Q: A lysine ends the chain of this target, the putative bacterial phosphinothricin acetyltransferase YwnH. How does the nanobody meet it?

Target: MYIRDAQITDLTAIVQIYNSTISDRMATADTTPVTVESRLPWLQNRDFRYRPVWVMETTEKETVGWLSFNHFYGRPAYHHTAEISIYVAENYRRCGIGSQFLEKAIADCPQLEIKILLGFIFAHNQPSLILFKNYGFQSWGLLPQVAELDNQEKDLEILGLKIK

Starting nanobody: QVQLQESGGGLVQPGGSLRLSCAASGSPVSNLYLGWYRQAPGKQREQVATINAKGGINYADSVKGRFTISRDNAKNTVYLQMNSLKPEDTAVYYCNAIEYSKGGVAYTSWGQGTQVTVSS

In silico complex, binder last:
């Protein structure tokens, strides 16, 4: 498996992986599936020099995960701060894909001109919290009860890592 | 700040071997998250092998069974032993180090790279 920049031809797999996480209520705040059409501008309008989307590809050319670098809040003072989101296909969880994504993301931050990484992770998503904390992320905040999933209020944890 | 210097690249025939070295200074390699990456012309930089501070190792599928990452704490050096080299292994190879500090900081360092060319 190896990590590369996403291309438009990856959108179907990206959307399929993303939508597969909706029913488990662990990773995404979306409650209904998104479409390839709705995600086309999200990929096309992106400056891959600084805020790429990456895919994990097998030797058989199967896309099994993706990571996005997103701007934080979109204001000039936050220019060097990025939020990262990681999604792994259900059949490939527990294969070290999340770890490989985080290793490369941290290593590449200077090249991407990123000085701070953020993870916005539901507090009940213990596997993701553990993964990020294993790579030096710390809890910088908790937003109590800001999400509602299936009539239950959920907390959002903000994990942060400074890159020097 | 950790400083890294790669060496050991060169021209080799298919099926041949090379050993890359990355000498570190500024911190013991036993405390570092270390990796070898490579970049071929016109391609993105890819992860080849990593070794964490606890000795956990990962390899890219394309190099498993052919490449071995190791470190020598006494020489403060990390190695990449490359066997059964293929033309597809032609790239500039980079050493990377990450030192995690208390307080949520990751210090990153990259070497300047060493060229490996596998001629047909």
């Amino acid at each position: 498996m190896y990590i590369r920049d996403a291309q438009i031809t990856d959108l179907t797999a990206i959307v399929q992986i993303y939508n597969s996480t909706i029913s488990d209520r662990m990773a995404t705040a979306d409650t209904t599936p998104v479409t390839v059409e709705s995600r086309l501008p999200w990929l096309q309008n992106r400056d891959f020099r600084y805020r790429p989307v990456w895919v994990m590809e097998t030797t058989e050319k199967e896309t099994v995960g993706w990571l996005s670098f997103n701007h934080f809040y979109g204001r000039p003072a936050y220019h060097h701060t990025a939020e990262i989101s990681i999604y792994v296909a259900e059949n490939y969880r527990r294969c070290g894909i999340g770890s490989q994504f985080l290793e490369k993301a941290i290593a590449d931050c200077p090249q991407l001109e990123i000085k701070i990484l953020l993870g916005f992770i539901f507090a009940h998503n213990q596997p993701s919290l553990i993964l990020f904390k294993n790579y030096g992320f710390q809890s910088w905040g908790l937003l109590p009860q800001v999400a509602e999933l299936d009539n239950q209020e959920k907390d959002l944890e903000i994990l942060g890592l400074k890159i020097k | 700040q950790v400083q890294l210097q790669e060496s050991g690249g060169g021209l080799v025939q298919p099926g041949g071997s090379l050993r890359l070295s990355c000498a570190a200074s500024g911190s013991p390699v036993s405390n570092l998250y270390l990796g070898w990456y490579r970049q071929a012309p016109g391609k993105q930089r890819e992860q080849v092998a990593t070794i964490n501070a606890k000795g956990g190792i990962n390899y890219a599928d394309s190099v498993k069974g052919r490449f071995t990452i190791s470190r020598d704490n006494a020489k403060n050096t990390v190695y990449l032993q490359m066997n059964s080299l293929k033309p597809e292994d032609t790239a500039v190879y980079y050493c990377n180090a990450i030192e995690y500090s208390k307080g949520g900081v990751a210090y990153t360092s990259w070497g300047q790279g060493t060229q490996v060319t596998v001629s047909s």

A: The binder's CDR3 runs alongside the target's last strand, which ends in that lysine, K164, and also touches a nearby helix. All structures and outcomes here are computed predictions, untested by experiment. Numbering is sequential along each chain, with no antibody scheme.

Q: I'm tempted to drop Y to D at position 107, in CDR3. Would I miss a better binder?

A: No, predicted binding declines sharply. The binder's Y107 lies against the target's K164. Aspartate might seem a natural partner for lysine, but the mutant has no dependable placement, perhaps because a short acid cannot replace the ring's broad surface.

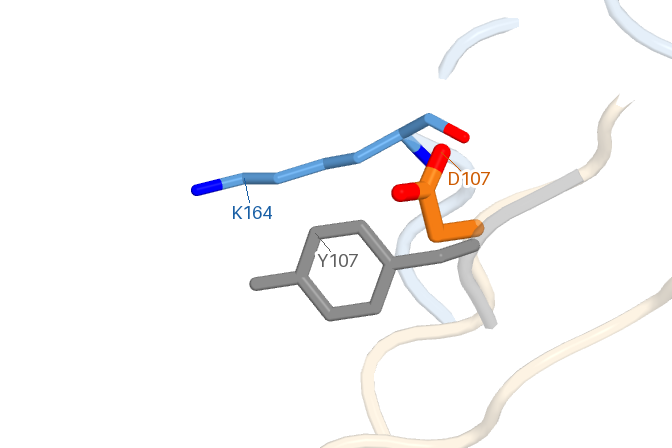
Y to D at 107 by the target's K164, overlaid on the earlier pose, with the old side chain gray, the new orange and target residues blue. These views use one predicted model apiece and draw its polar contacts as dashes; the discussion ignores those that don't recur across predictions.

Q: Claim: G to R at position 104, also in CDR3, leaves binding about equal. True or false?

A: False; it is predicted to bind far worse. The binder's G104 makes a backbone hydrogen bond with the target's K162. With arginine no reliable complex emerges, possibly because a side chain disturbs the loop where it joins the strand.

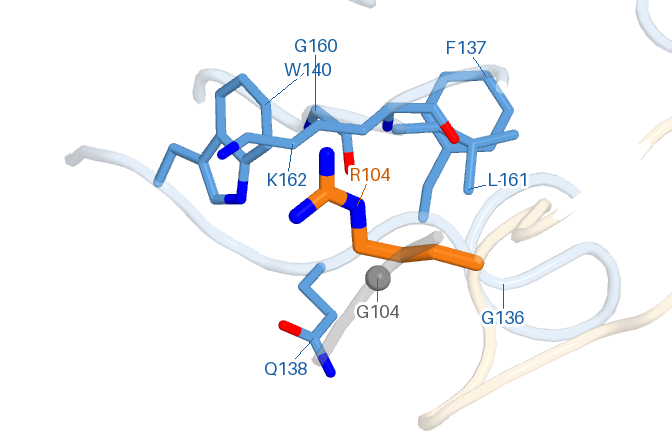
G to R at 104, overlaid on the earlier pose, near the target's Q138, W140 and K162.

Q: Does G to D at position 104 reduce the hold?

A: Yes, the modelled hold is greatly reduced. The pose that bonded glycine to the target's K162 again becomes uncertain. Opposite charges fare alike, which points toward shape as the cause.

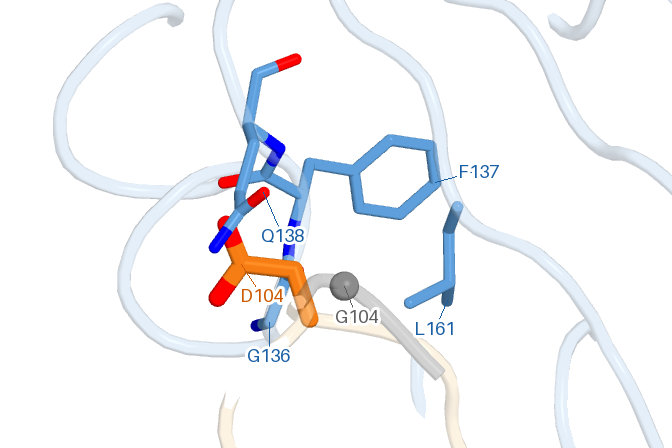
G to D at 104, overlaid on the earlier pose, near the target's Q138 and L161.

Q: How does I to T at position 98 compare with the best design so far?

A: Its predicted affinity falls far short. In CDR3, I98 rests on the target's helix residues I106 and A107. Threonine is smaller and more polar, probably a poor cover for that greasy patch, and the mutant finds no convincing pose.

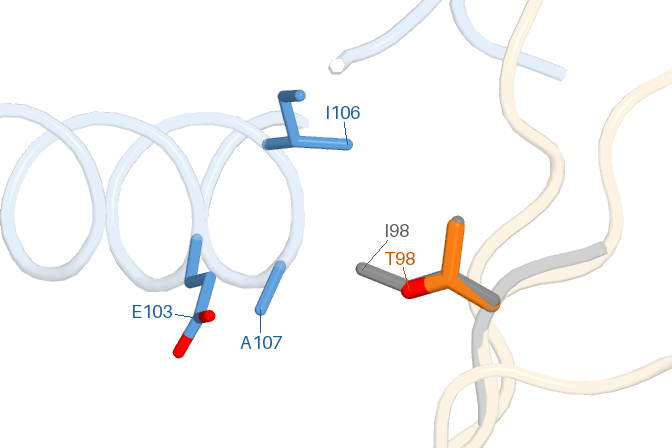
I to T at 98, overlaid on the earlier pose, with the target's E103, I106 and A107.

Q: A to L at position 106: keep, cut or indifferent?

A: Cut; computed binding worsens greatly. This CDR3 alanine touches the target's L161 while its backbone bonds with K162 and K164. Leucine leaves the docking unresolved, plausibly because its bulk pushes the paired strands apart.

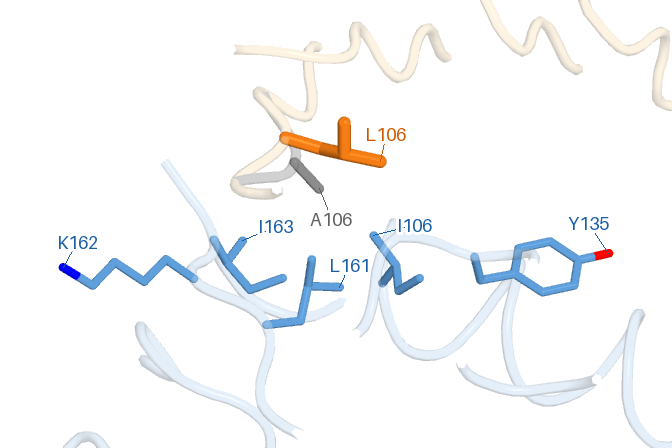
A to L at 106, overlaid on the earlier pose, among the target's I106, Y135, L161 and I163.

Q: Would dropping Y to R at position 107 mean missing a better binder?

A: No, expected binding drops steeply. Tyrosine's contact with the target's K164 gives way to an uncertain pose. Losing the ring or bringing positive charges together could each matter in this design.

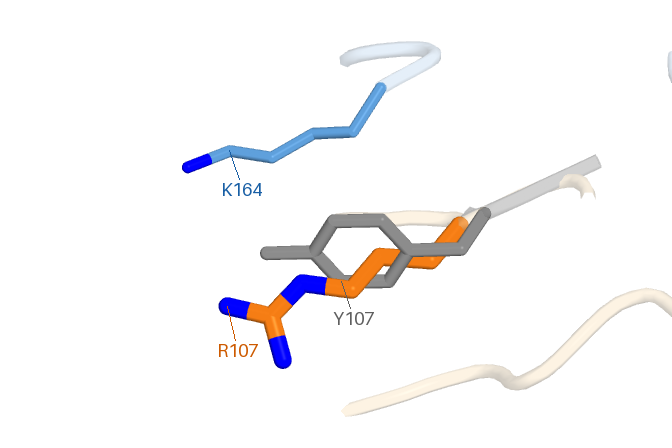
Y to R at 107, with the target's K164.

Q: Claim: G to Y at position 104 binds about as well as the best design so far. True?

A: False; the prediction is far worse. Yet the backbone bond to the target's K162 survives, and the ring adds contact with Q138 and W140. The contacts don't explain the loss, though the loop may need a conformation that glycine adopts most easily.

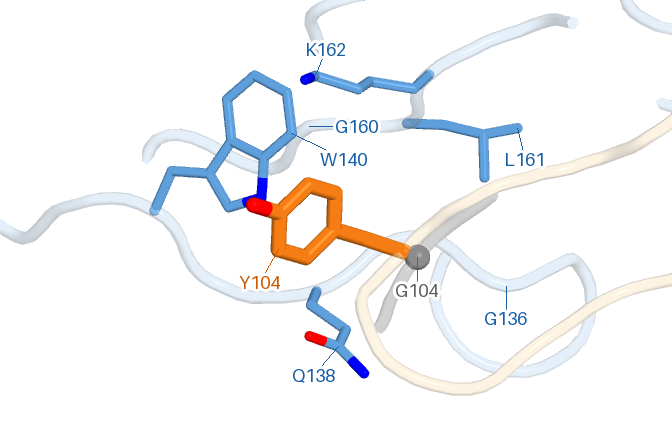
G to Y at 104, with the target's Q138, W140 and K162.

Q: Does V to N at position 105 loosen the hold?

A: Yes, the predicted hold is weaker. This CDR3 valine lies against the target's K162 and K164, whereas asparagine touches only K164. In the framework, the binder's Q44 loses its backbone bond and packing with D5, and R45 its bond to K104. Valine favors strands, so it may steady the whole arrangement.

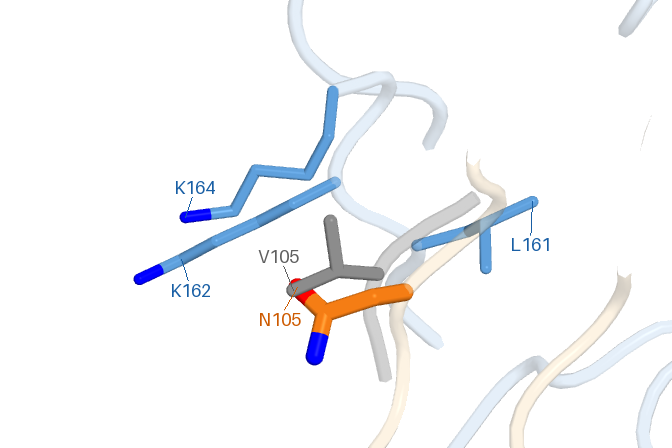
V to N at 105, with the target's L161, K162 and K164.

Q: How does Y to F at position 100 compare in affinity?

A: It is predicted to outperform the reference, and becomes the best design so far. The CDR3 ring keeps its contacts with the target's I106 and Y135 and adds G136. Shedding the hydroxyl probably lets it settle more closely into a largely nonpolar spot.

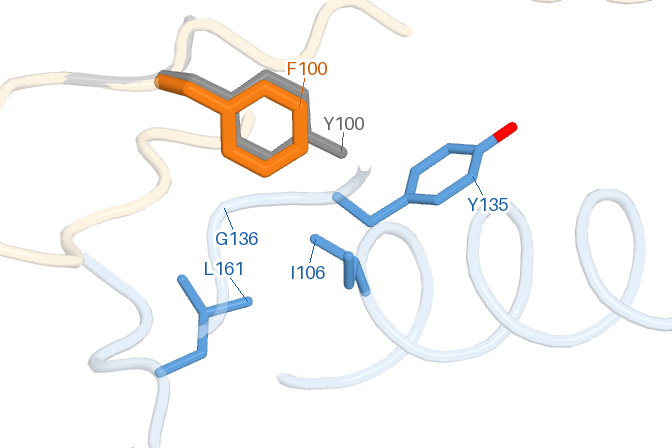
Y to F at 100, with the target's I106, Y135, G136 and L161.

Q: Your call on G to S at position 103, in CDR3?

A: Indifferent; modelled binding is flat, so glycine stays. Either residue only grazes the target's Q138. The binder's K102 gains a backbone hydrogen bond to Q138, without evident benefit.

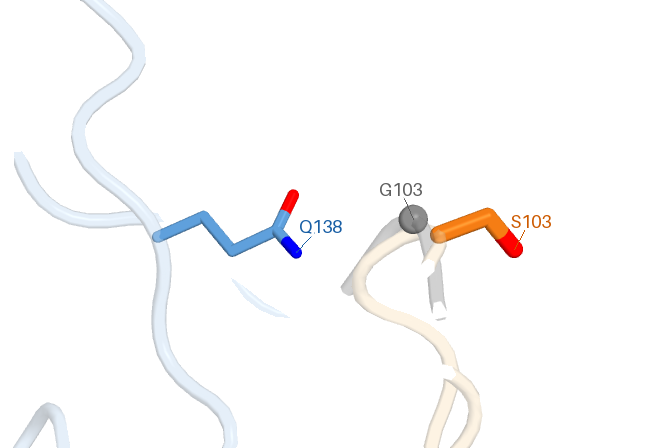
G to S at 103, with the target's Q138.

Q: I'm inclined to drop G to I at position 104. Any loss?

A: No, drop it; predicted binding collapses. Where glycine bonded with the target's K162, isoleucine yields no trustworthy pose. Charged, aromatic and aliphatic replacements all fare badly, suggesting that glycine's small size or backbone freedom is what counts.

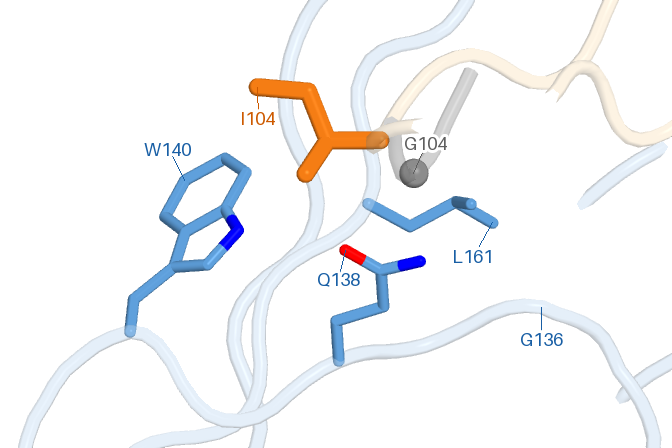
G to I at 104, overlaid on the earlier pose, near the target's Q138, W140 and L161.

Q: Claim: Y to L at position 33, in CDR1, makes little difference. True or false?

A: False; it is expected to bind better and is carried forward. In the design with F100, the binder's Y33 touches the target's Y135 and hydrogen-bonds to the backbone of N134. Leucine gives up that bond but nestles against both E103 and Y135, while the binder's Q47 regains a hydrogen bond to E103. The more compact side chain may simply fit better.

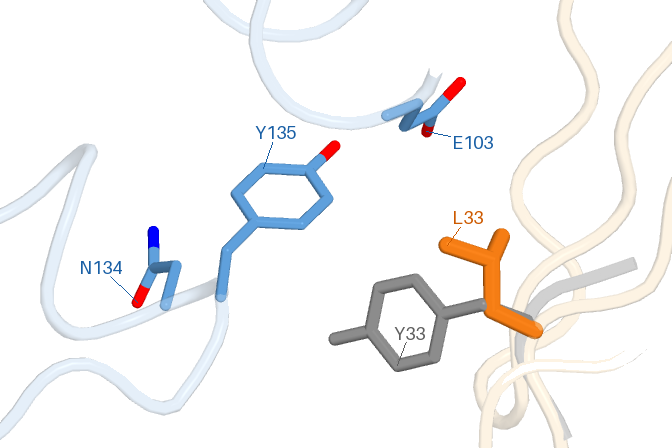
Y to L at 33, with the target's E103, N134 and Y135.

Q: Does G to P at position 103 weaken the hold?

A: Yes, the computed hold is much weaker. Proline brushes the target's G136 as well as Q138, but the binder's V105 loses touch with K162, and Q47 loses its bond to E103. Since serine is tolerated, proline's rigid backbone is the likely trouble.

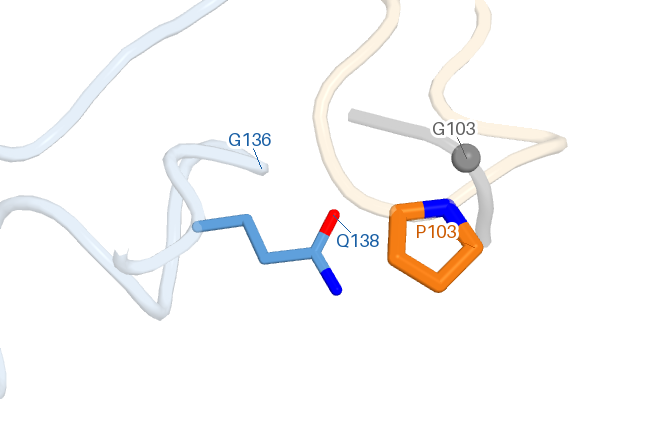
G to P at 103, with the target's G136 and Q138.

Q: Where does F to E at position 100 stand against the best design so far?

A: Far below it in predicted affinity. Phenylalanine covers the target's I106, Y135 and G136, while the glutamate mutant has no settled pose. Putting a charge there is presumably costly, consistent with this site preferring phenylalanine to tyrosine.

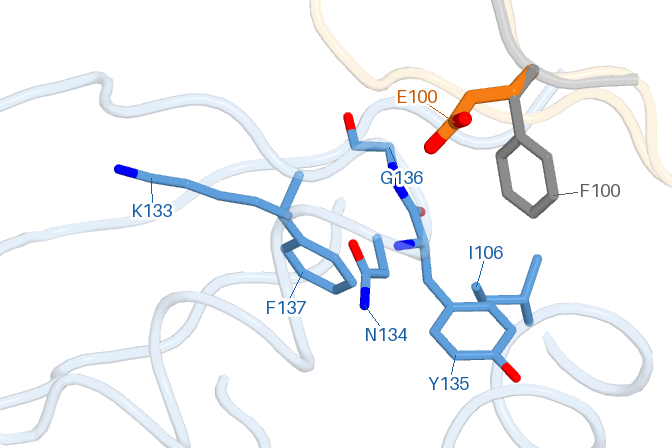
F to E at 100, overlaid on the earlier pose, with the target's I106, Y135 and G136.

Q: Keep or cut T to V at position 108, in CDR3?

A: Keep; predicted binding improves, making this the best design so far. Threonine touches the target's I106, and its hydroxyl bonds to the backbone of K164. Valine forfeits that bond, retains the backbone pairing with K164 and reaches A107 and P110 as well as I106. The shapes are similar, so the gain likely comes from offering a methyl to nonpolar neighbors.

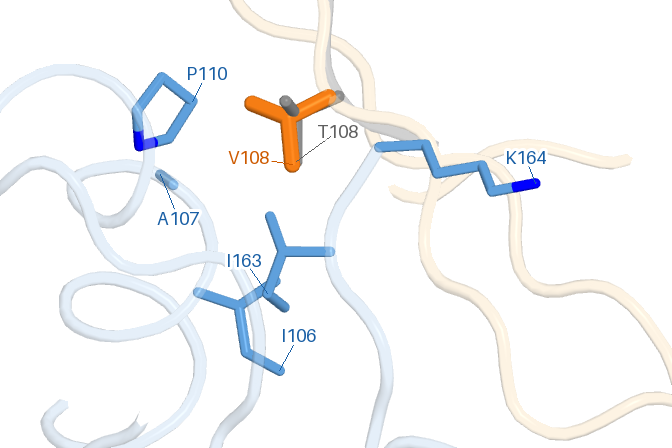
T to V at 108, with the target's I106, A107, P110 and K164.

Q: If I drop G to T at position 103, do I miss an improvement?

A: No, it is predicted to bind about the same, and glycine remains. Like glycine, threonine only skims the target's Q138, so a small side chain seems to have room but little to do.

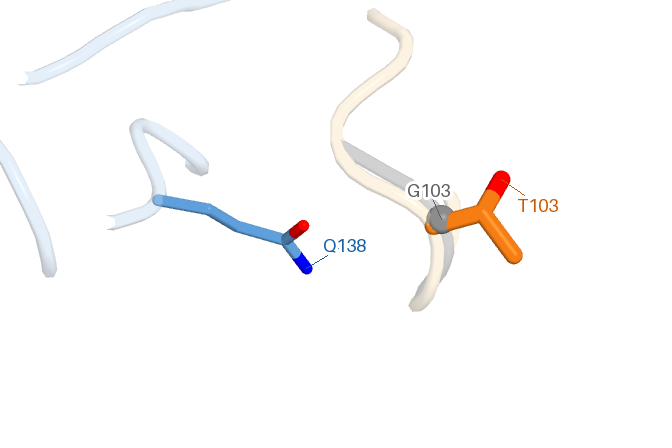
G to T at 103, with the target's Q138.

Q: Claim: Y to R at position 107, now alongside L33, F100 and V108, leaves binding about equal. True?

A: True, in the prediction, so tyrosine stays. Arginine lies against the target's K164 despite their like charges, though the binder's K102 loses its bond to Q138 and V105 its contact with K162. This mutation was very damaging in the starting design. The improved interface may now absorb it, but no single earlier mutation can be credited.

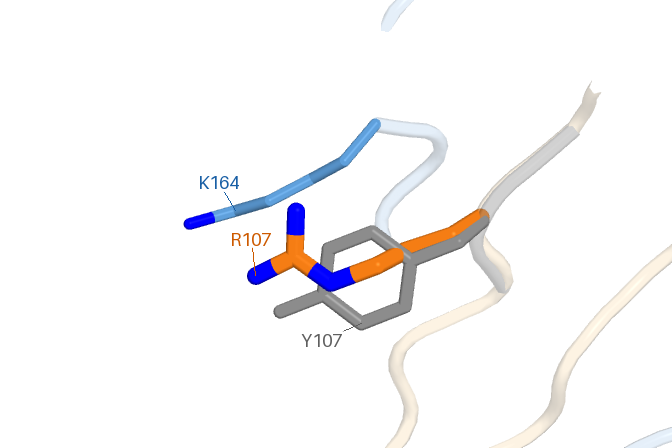
Y to R at 107, beside the target's K164.

Q: Does L to A at position 33 reduce the hold?

A: Yes, the expected hold is reduced. Leucine meets the target's E103 and Y135, while alanine keeps no consistent contact. Alanine appears too short and tyrosine less well fitted, favoring a medium-sized nonpolar residue.

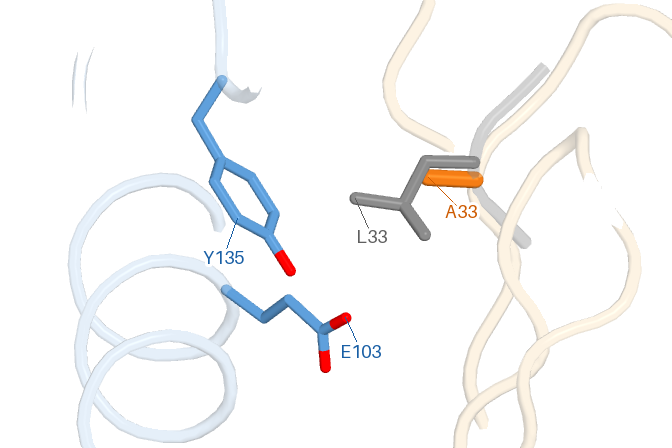
L to A at 33, with the target's E103 and Y135.

Q: Which design is best overall?

A: The one combining Y to L at 33, Y to F at 100 and T to V at 108. It is predicted to bind far better than the start, with a confidently modelled interface.

Final nanobody: QVQLQESGGGLVQPGGSLRLSCAASGSPVSNLLLGWYRQAPGKQREQVATINAKGGINYADSVKGRFTISRDNAKNTVYLQMNSLKPEDTAVYYCNAIEFSKGGVAYVSWGQGTQVTVSS

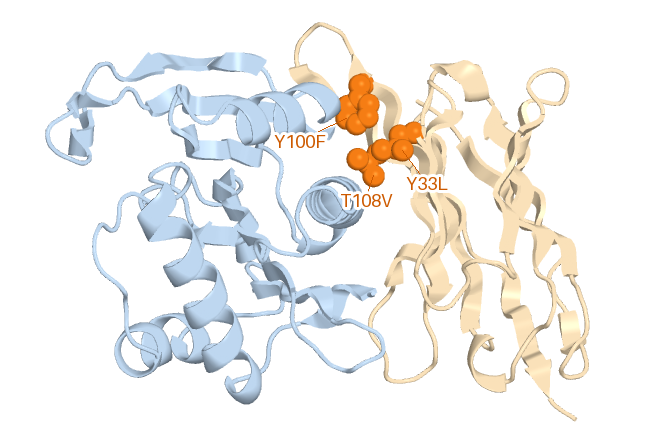
The final complex, target pale blue and binder pale orange, with side chains that differ from the start as orange spheres.

Q: What does this target want from a binder?

A: The predictions favor a CDR3 that pairs its backbone with the target's K162 and K164, with glycine at binder position 104, strand-friendly valine at 105 and small alanine at 106. They also favor nonpolar side chains beside that pairing: I98 and V108 against the target's I106 and A107, F100 against I106 and Y135, and L33 against E103 and Y135. The binder's Q44, R45, Q47, T50, D61 and W110 supply polar contacts, including a salt bridge from R45 to the target's D108, but their importance is untested.

Tyrosine is the safer choice at binder position 107, where aspartate fares badly and arginine's effect depends on the rest of the design. Position 103 accepts serine or threonine. The predictions argue against proline at 103, replacing glycine at 104, bulk at 106, polar substitutes at 98 or 105, an acid at 100, and trimming 33 to alanine.